The target is an ACT domain-containing protein from Duganella.

Target sequence: MKPTEKSYRFCLEPDAPIATLEQVLAIVRRLDLDLQALRTTATPGGVEVLLRLASMEPEPLTLCRMRLHNLVGVLPIRESQV

Starting nanobody, numbered sequentially like the target: QVQLAESGGGLVQPGGSLRLSCSASGGTSGIYLMGWYRQAPGKQRELVASILISPSGKTNYADSVKGRFTISRDNVEKRVYLEMNNLKPEDTAVYYCNARRVGTEYWGQGTQVTVSS

A model of the two together, with the target as the first chain:
Amino acid sequence: MKPTEKSYRFCLEPDAPIATLEQVLAIVRRLDLDLQALRTTATPGGVEVLLRLASMEPEPLTLCRMRLHNLVGVLPIRESQV
Amino acid sequence: QVQLAESGGGLVQPGGSLRLSCSASGGTSGIYLMGWYRQAPGKQRELVASILISPSGKTNYADSVKGRFTISRDNVEKRVYLEMNNLKPEDTAVYYCNARRVGTEYWGQGTQVTVSS
């Protein structure tokens, strides 16, 4: 079986972007997802994040997206398949 | 693909006011930030004001314009406004609308603002 890879692009609001990023990474860790890439870029609107994740099963990736959407300070997420 | 249209620039006396408008059209999905930059002759382009395209609507201003300029957005459309009050000769510049998607920026063609007696 091939692993599923997903790319997530979003901005962290500027008030507490590091604390929010810690919460993002805690979700990734708790779901035991494979972190393929993490890139951040500072902008006037906050911190842009590219997060690429892999999993042998699709369900943890779906749950990850749902939990990321619920975080305070995460702006709308664009998802794409790698 | 994204098109930005500015309006509202012009010539004004010191202490005067202007209101700039910018609308975004085309594939605007994913734009999370809009704002205004300016460039005076011989200077680098600098951020003037920005606003998050989100329920928080958080704003950011250059120190040189705080208290004089106000950025706002249309609740429904990808459109932003810059209210410029108590204008000074130092505000003379070409003002550019900017829109940002993660990893990509879009720029308008610019509108001239001249503050002169």
């Amino acid at each position: 079986m091939k692993p599923t890879e997903k790319s997530y692009r979003f901005c962290l609001e500027p008030d507490a972007p590091i604390a929010t990023l810690e919460q993002v990474l805690a979700i990734v860790r708790r779901l035991d997802l494979d972190l393929q890439a993490l890139r951040t870029t500072a902008t006037p609107g906050g911190v842009e994040v590219l997060l690429r994740l892999a999993s042998m099963e699709p369900e943890p990736l779906t749950l990850c997206r749902m939990r990321l959407h619920n975080l305070v300070g995460v702006l709308p997420i664009r998802e794409s398949q790698v | 693909q994204v098109q930005l249209a500015e309006s509202g620039g012009g010539l004004v006396q010191p202490g005067g006011s202007l209101r700039l408008s910018c609308s975004a059209s085309g594939g605007t999905s994913g734009i999370y930030l809009m704002g205004w930059y300016r460039q005076a002759p011989g200077k680098q382009r600098e951020l003037v004001a920005s606003i998050l395209i989100s329920p928080s609507g958080k704003t950011n201003y250059a120190d040189s314009v705080k208290g004089r300029f106000t950025i706002s957005r249309d609740n429904v459309e990808k459109r932003v406004y810059l209210e410029m009050n108590n204008l000074k000769p130092e505000d003379t510049a070409v003002y550019y609308c900017n829109a940002r998607r993660v990893g990509t920026e879009y720029w308008g063609q610019g509108t001239q603002v001249t503050v002169s007696s």

All structures and effects on binding are computed rather than measured, and may be mistaken.

Round 1 introduces Leu33→Phe + Val102→Trp, and predicted affinity rises. In CDR1, Phe33 rests against target Pro44 and Gly45, as leucine did. In CDR3, Trp102 keeps valine's contacts with the target's strand residues Arg9, Phe10 and Glu48, reaches Val49 and Leu50, and hydrogen-bonds to the Val49 backbone. The broad indole plausibly covers these strands better, although neither substitution is tested alone. This variant becomes the template for further changes.

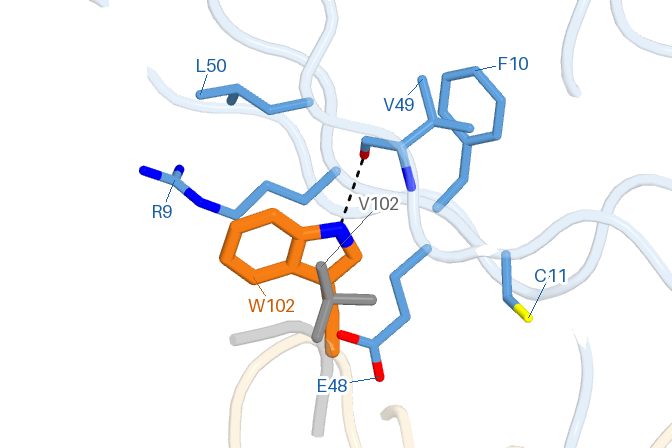
Val102→Trp beside target Arg9, Phe10, Glu48, Val49 and Leu50, with the old side chain gray, the new one orange and target residues blue. Here and below, any dashes link polar atoms that lie close in one sampled model; the discussion ignores those that don't recur across predictions.

In round 2, Lys58→Leu in CDR2 is predicted to be severely damaging. Lysine formed a salt bridge with target Asp15, whereas leucine only grazes Glu13 and Asp15. The likely cost is that this acidic loop is left without a positive partner. The template is unchanged.

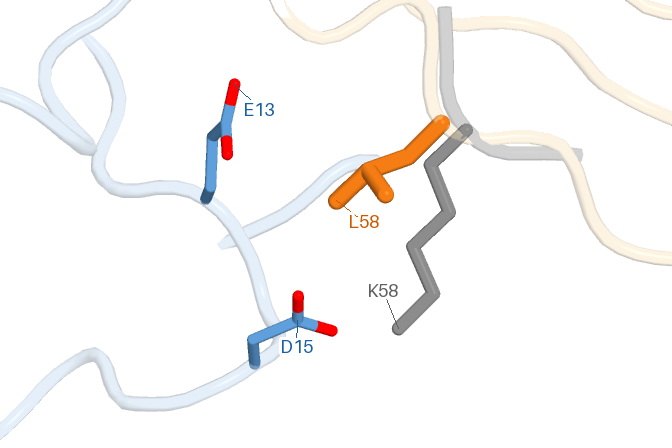
Lys58→Leu with target Glu13 and Asp15.

With Leu52→Tyr + Trp102→Lys in round 3, predicted affinity falls steeply. The variant cannot be placed reliably on the target, so its contacts are unknown. The pair alters both the CDR2 leucine that lay against target Glu13 and Gly45 and the indole covering the strands, and either change could be responsible.

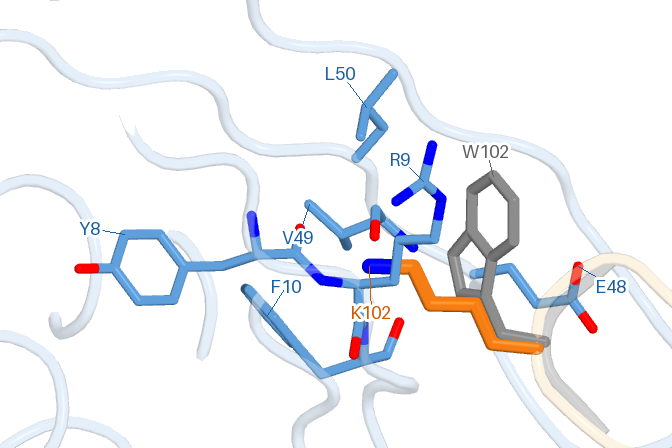
Trp102→Lys, laid onto the template's pose, with target Arg9, Phe10, Glu48, Val49 and Leu50.

Round 4 tests Phe33→Leu + Ser56→Phe, which is predicted to be very damaging. Leu33 touches target Gly45 but no longer Pro44. In CDR2, Phe56 finds no lasting contact to replace serine's hydrogen bond to target Glu13, and binder Ser54 loses its bond to the same glutamate. Depriving that carboxylate of both donors may add to the cost of poorer packing.

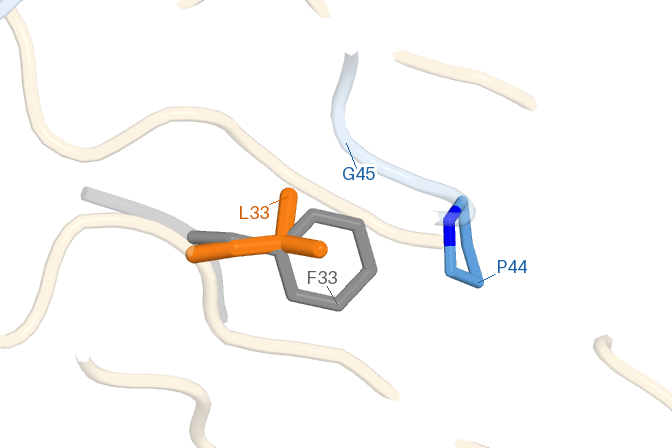
Phe33→Leu with target Pro44 and Gly45.

Predicted affinity falls in round 5 with Tyr32→Phe + Ser54→Gly. In CDR1, Tyr32 lay against target Cys11, Gly45, Glu48 and Leu75 and hydrogen-bonded to Thr43 and Glu48, while Ser54 bonded to Glu13. The variant docks differently, with Phe32 against target Pro3, Thr4, Glu5 and Ala54, and the Gly54 backbone bonded to target Asp34. The two lost hydroxyls may have helped to specify the original site.

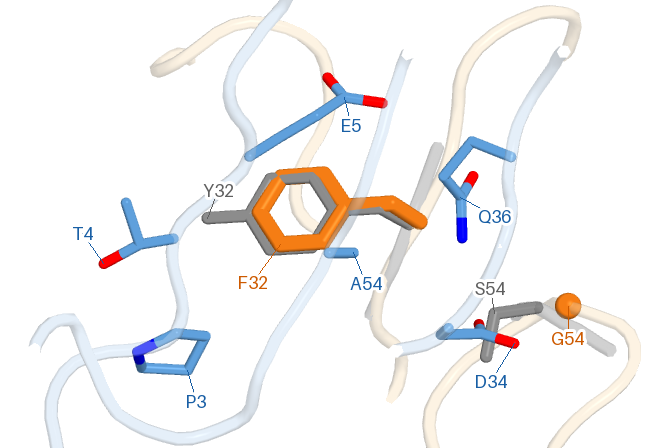
Tyr32→Phe + Ser54→Gly, with the old binder laid onto the new pose, near target Pro3, Thr4, Glu5, Asp34 and Ala54.

Round 6 makes the single substitution Leu52→Phe, and predicted affinity drops sharply. The ring retains leucine's contacts with target Glu13 and Gly45 and adds Pro14 and Leu75, so the contacts do not explain the loss. A rigid aromatic group may fit poorly between these loops.

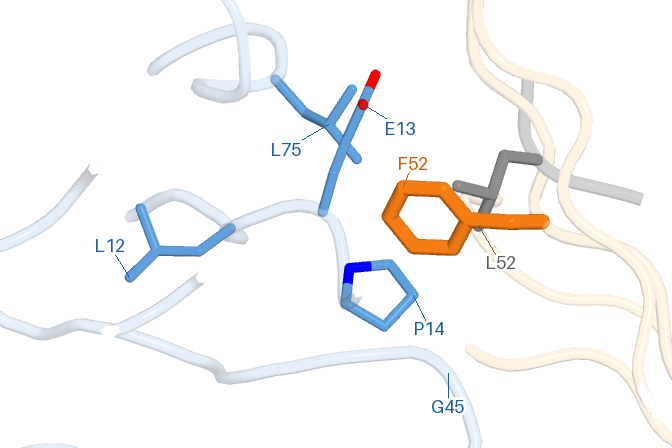
Leu52→Phe among target Glu13, Pro14, Gly45 and Leu75.

Ser56→Arg + Lys58→Leu, in round 7, is predicted to be advantageous. Where serine offered one acidic residue a hydrogen bond, Arg56 forms salt bridges with both target Glu13 and Asp15. Leu58 gives up lysine's salt bridge but sits against the same two residues. Since Lys58→Leu alone was damaging in the model, the arginine accounts for the recovery, probably by supplying positive charge from a better position. Both substitutions enter the template.

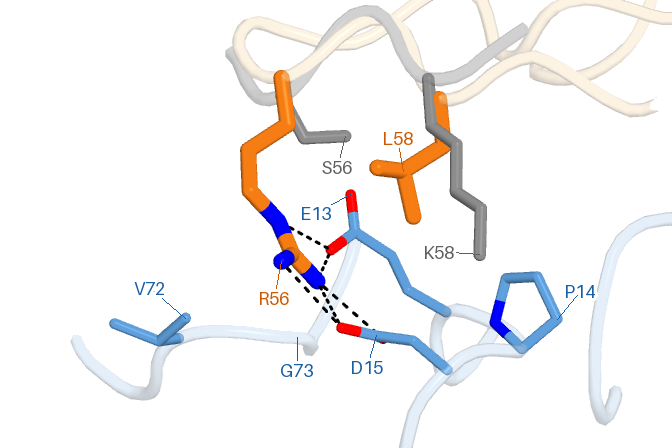
Ser56→Arg + Lys58→Leu with target Glu13, Pro14 and Asp15.

Round 8 combines Arg56→Tyr + Gly103→His, at a large cost in predicted affinity. No dependable binding arrangement emerges. Tyrosine cannot reproduce arginine's salt bridges, and histidine adds bulk where the CDR3 glycine bonded through its backbone to target Glu48. Their separate effects are unresolved.

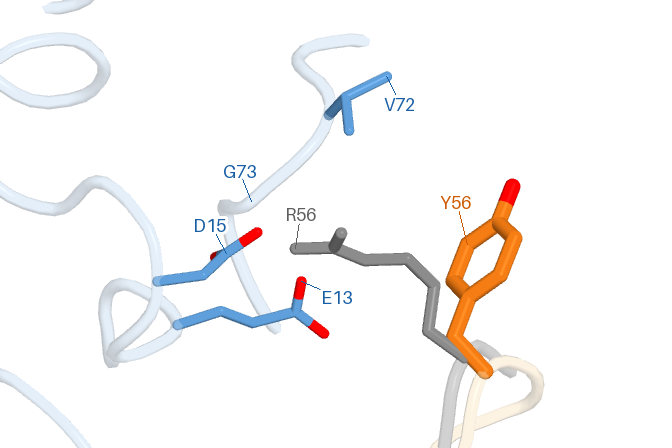
Arg56→Tyr, laid onto the template's pose, with target Glu13 and Asp15.

In round 9, Leu52→Gln + Arg56→Asn is predicted to be strongly damaging. Gln52 trades leucine's packing against target Glu13, Pro14 and Gly45 for a hydrogen bond to the Gly45 backbone. Asn56 merely brushes Glu13, leaving both salt bridges broken, and binder Arg101 comes close to the like-charged target Arg78. The new hydrogen bond appears to be poor compensation.

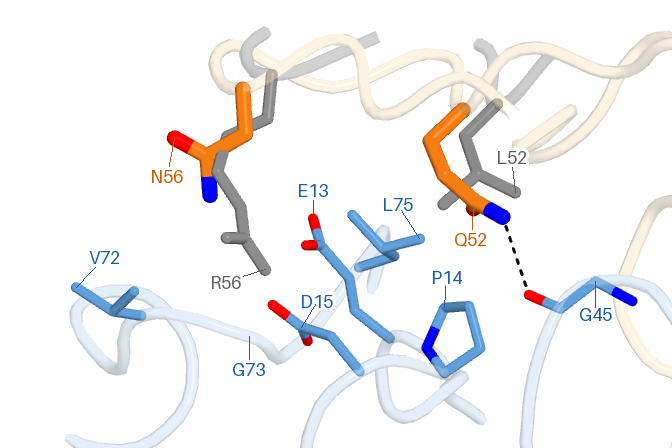
Leu52→Gln + Arg56→Asn with target Glu13, Pro14, Asp15 and Gly45.

For Leu58→Ser + Trp102→Val, in round 10, predicted affinity falls markedly. Ser58 loses leucine's hold on target Glu13 and Asp15. Val102 still meets target Arg9, Phe10 and Glu48, but the contacts with Val49 and Leu50 and the backbone hydrogen bond disappear. Binder Arg100 gains a salt bridge with target Glu48, yet Arg101 approaches target Arg78, and contacts with target Pro14 and Pro44 are lost. Reduced packing at both ends of the site is a plausible cause.

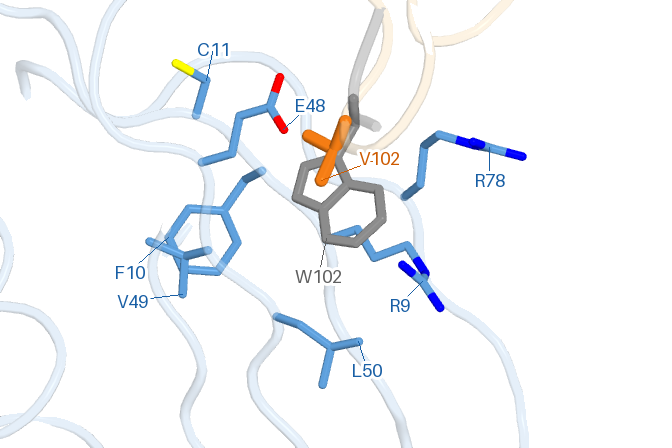
Trp102→Val with target Arg9, Phe10, Glu48, Val49 and Leu50.

Round 11 places Gly30→Asp in CDR1 and is predicted to be tolerated, with affinity about the same. Glycine had no persistent target contact. Aspartate forms a salt bridge with target Arg78, while binder Arg100 loses contact with target Pro44. An ion pair at the edge of a site may barely repay the cost of displacing water. The template keeps Gly30.

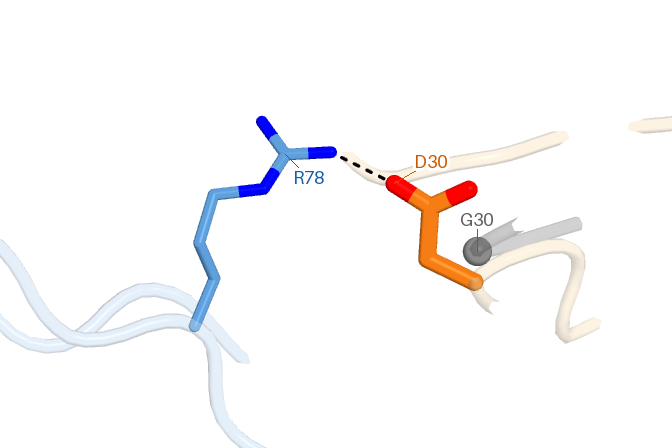
Gly30→Asp with target Arg78.

Leu52→Thr + Gly103→Lys follows in round 12, and predicted affinity falls far below the template's. Thr52 hydrogen-bonds to target Glu13 and touches Pro14 but no longer reaches Gly45. Lys103 preserves the backbone bond to target Glu48, although neighboring Trp102 loses contact with target Val49. The backbone of binder Ser29 gains a bond to target Arg78, which binder Arg101 also approaches. Looser packing and charge repulsion may outweigh the added bonds.

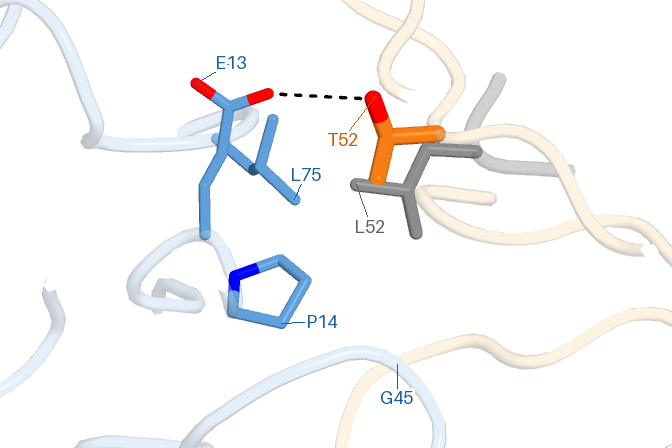
Leu52→Thr with target Glu13, Pro14, Gly45 and Leu75.

Round 13 pairs Tyr32→Trp + Arg56→Lys, with a heavily damaging predicted effect. The variant's position on the target is uncertain. Both changes look conservative, but tryptophan lacks the hydroxyl that suits target Thr43 and Glu48, and lysine may span Glu13 and Asp15 less well than arginine's guanidinium group.

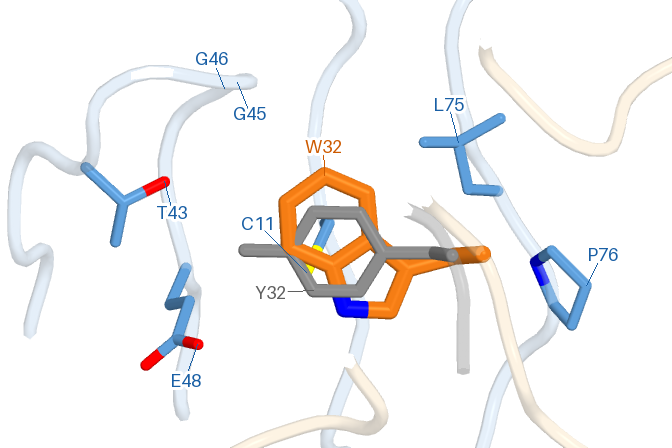
Tyr32→Trp with target Cys11, Thr43, Gly45, Glu48 and Leu75.

In round 14, Arg56→Ser + Trp102→Val lowers predicted affinity greatly, and no trustworthy complex is obtained. Both residues were present in the starting nanobody, but there Lys58 paired with target Asp15. With leucine at 58, the acidic loop now loses its positive partner just as the strands lose the indole.

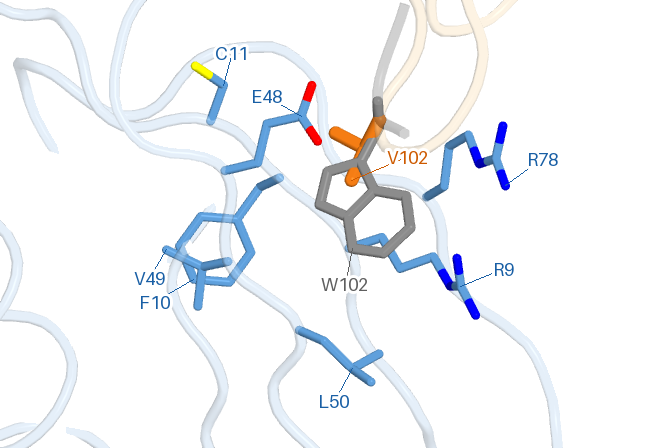
Trp102→Val with target Arg9, Phe10, Glu48, Val49 and Leu50.

Round 15 tries Leu52→Tyr + Arg101→His, and predicted affinity again plunges, with no well-defined docking. In CDR3, Arg101 made only glancing contact with target Glu48 and Arg78, whereas Leu52 lay against Glu13, Pro14 and Gly45. The result with Phe52 makes the tyrosine the likelier cause, though histidine may contribute.

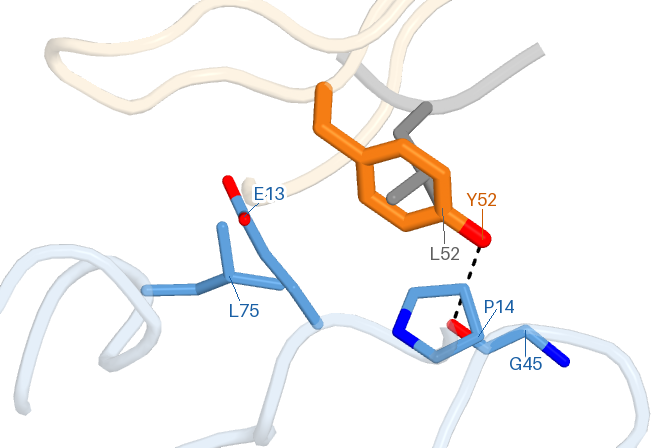
Leu52→Tyr with target Glu13, Pro14, Gly45 and Leu75.

The round 16 pair, Phe33→Trp + Trp102→Pro, is predicted to be highly damaging. The model settles on no convincing placement. A larger ring at 33 may crowd target Pro44 and Gly45, while proline removes the indole from the strands and constrains the CDR3 backbone beside Gly103.

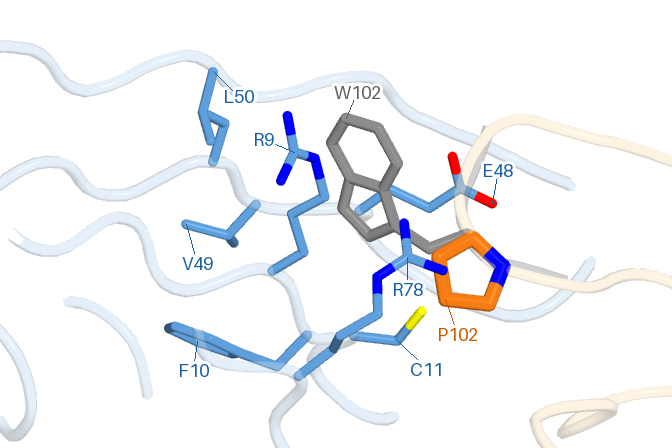
Trp102→Pro, laid onto the template's pose, with target Arg9, Phe10, Glu48, Val49 and Leu50.

A large fall in predicted affinity accompanies Tyr32→Gln + Arg56→Ile in round 17. The new contacts cannot be established with confidence. Glutamine can hydrogen-bond but lacks the ring that lay against target Cys11 and Leu75, and isoleucine offers no charge to Glu13 and Asp15.

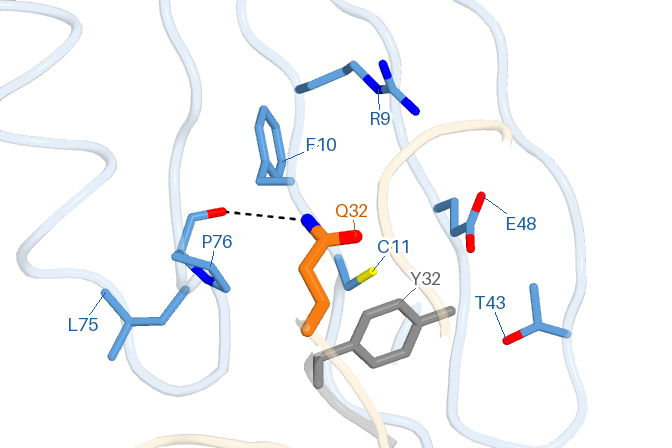
Tyr32→Gln with target Cys11, Thr43, Glu48 and Leu75.

Round 18 brings Ser54→Arg + Trp102→Val, which is predicted to be severely damaging and leaves the binding geometry unresolved. Arginine replaces the small hydroxyl bonded to target Glu13, and valine again shrinks the side chain facing the strands. Extra positive charge does not rescue this variant, but its own effect remains unknown.

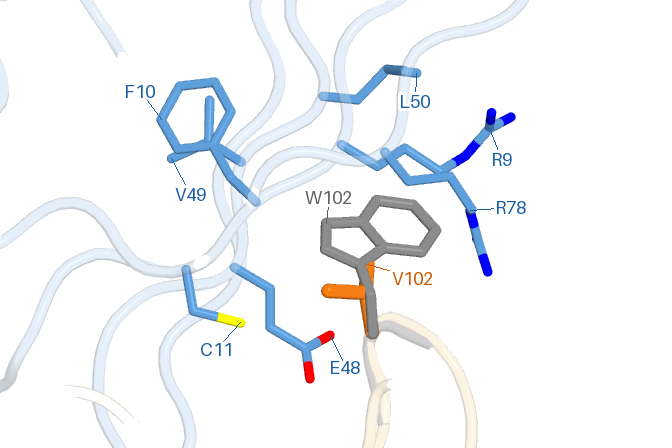
Trp102→Val, laid onto the template's pose, with target Arg9, Phe10, Glu48, Val49 and Leu50.

In round 19, Leu52→Met raises predicted affinity. Methionine keeps leucine's contacts with target Pro14 and Gly45 and gives up Glu13. Binder Leu58 now also reaches Pro14, and binder Arg100 exchanges its contact with target Pro44 for a salt bridge with Glu48. A flexible, unbranched, nonpolar chain may fit between the loops while letting other residues settle. The substitution is kept.

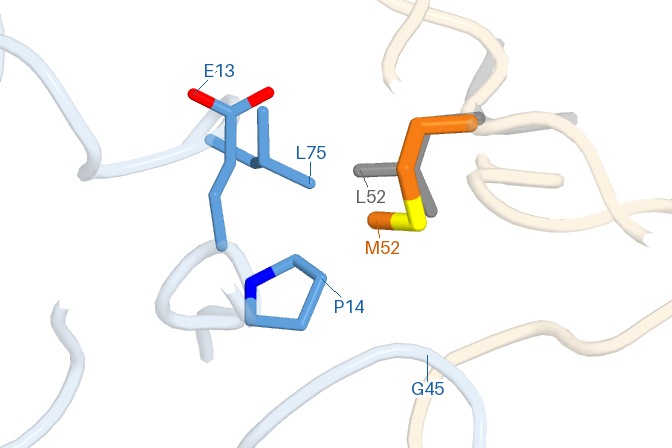
Leu52→Met among target Glu13, Pro14, Gly45 and Leu75.

The best design overall carries Leu33→Phe + Leu52→Met + Ser56→Arg + Lys58→Leu + Val102→Trp. Its predicted affinity is far above that of the starting nanobody, and its interface is modelled with confidence.

Final sequence: QVQLAESGGGLVQPGGSLRLSCSASGGTSGIYFMGWYRQAPGKQRELVASIMISPRGLTNYADSVKGRFTISRDNVEKRVYLEMNNLKPEDTAVYYCNARRWGTEYWGQGTQVTVSS

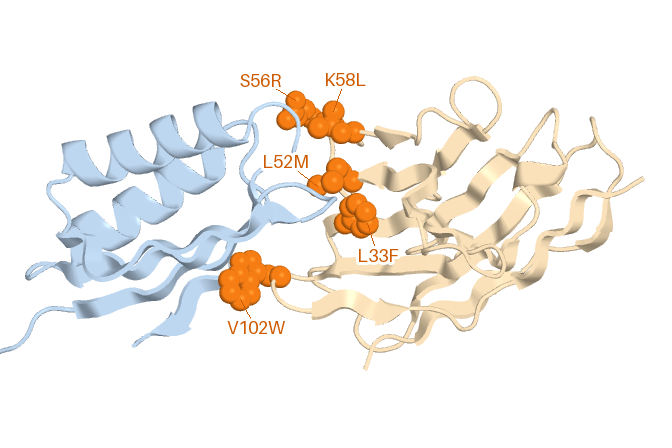
The whole final complex, with the target pale blue, the binder pale orange and side chains that differ from the start as orange spheres.

The predictions favor a binder that engages both the target's strands and its adjoining loops. On the strands, they favor a large aromatic at binder position 102, where tryptophan covers target Arg9, Phe10, Glu48, Val49 and Leu50 and bonds to the Phe10 and Val49 backbones. Target Glu48 is further held by binder Arg100, the Gly103 backbone and Tyr32, which combines a ring for packing with a hydroxyl for hydrogen bonding.

The target's acidic Glu13 and Asp15 call for a positive partner, best supplied here by binder Arg56, with Ser54 donating a hydrogen bond and Leu58 packing alongside. Against target Pro14, Pro44 and Gly45, the preferred side chains are nonpolar: methionine at 52 and phenylalanine at 33.

The predictions argue against leaving the acidic loop without a positive charge and against an aromatic ring at 52. Polar residues at 52, smaller residues at 102, and replacements of Tyr32 or Gly103 also fare poorly, although each is tested only alongside another substitution. A salt bridge from position 30 to target Arg78 brings no clear predicted gain.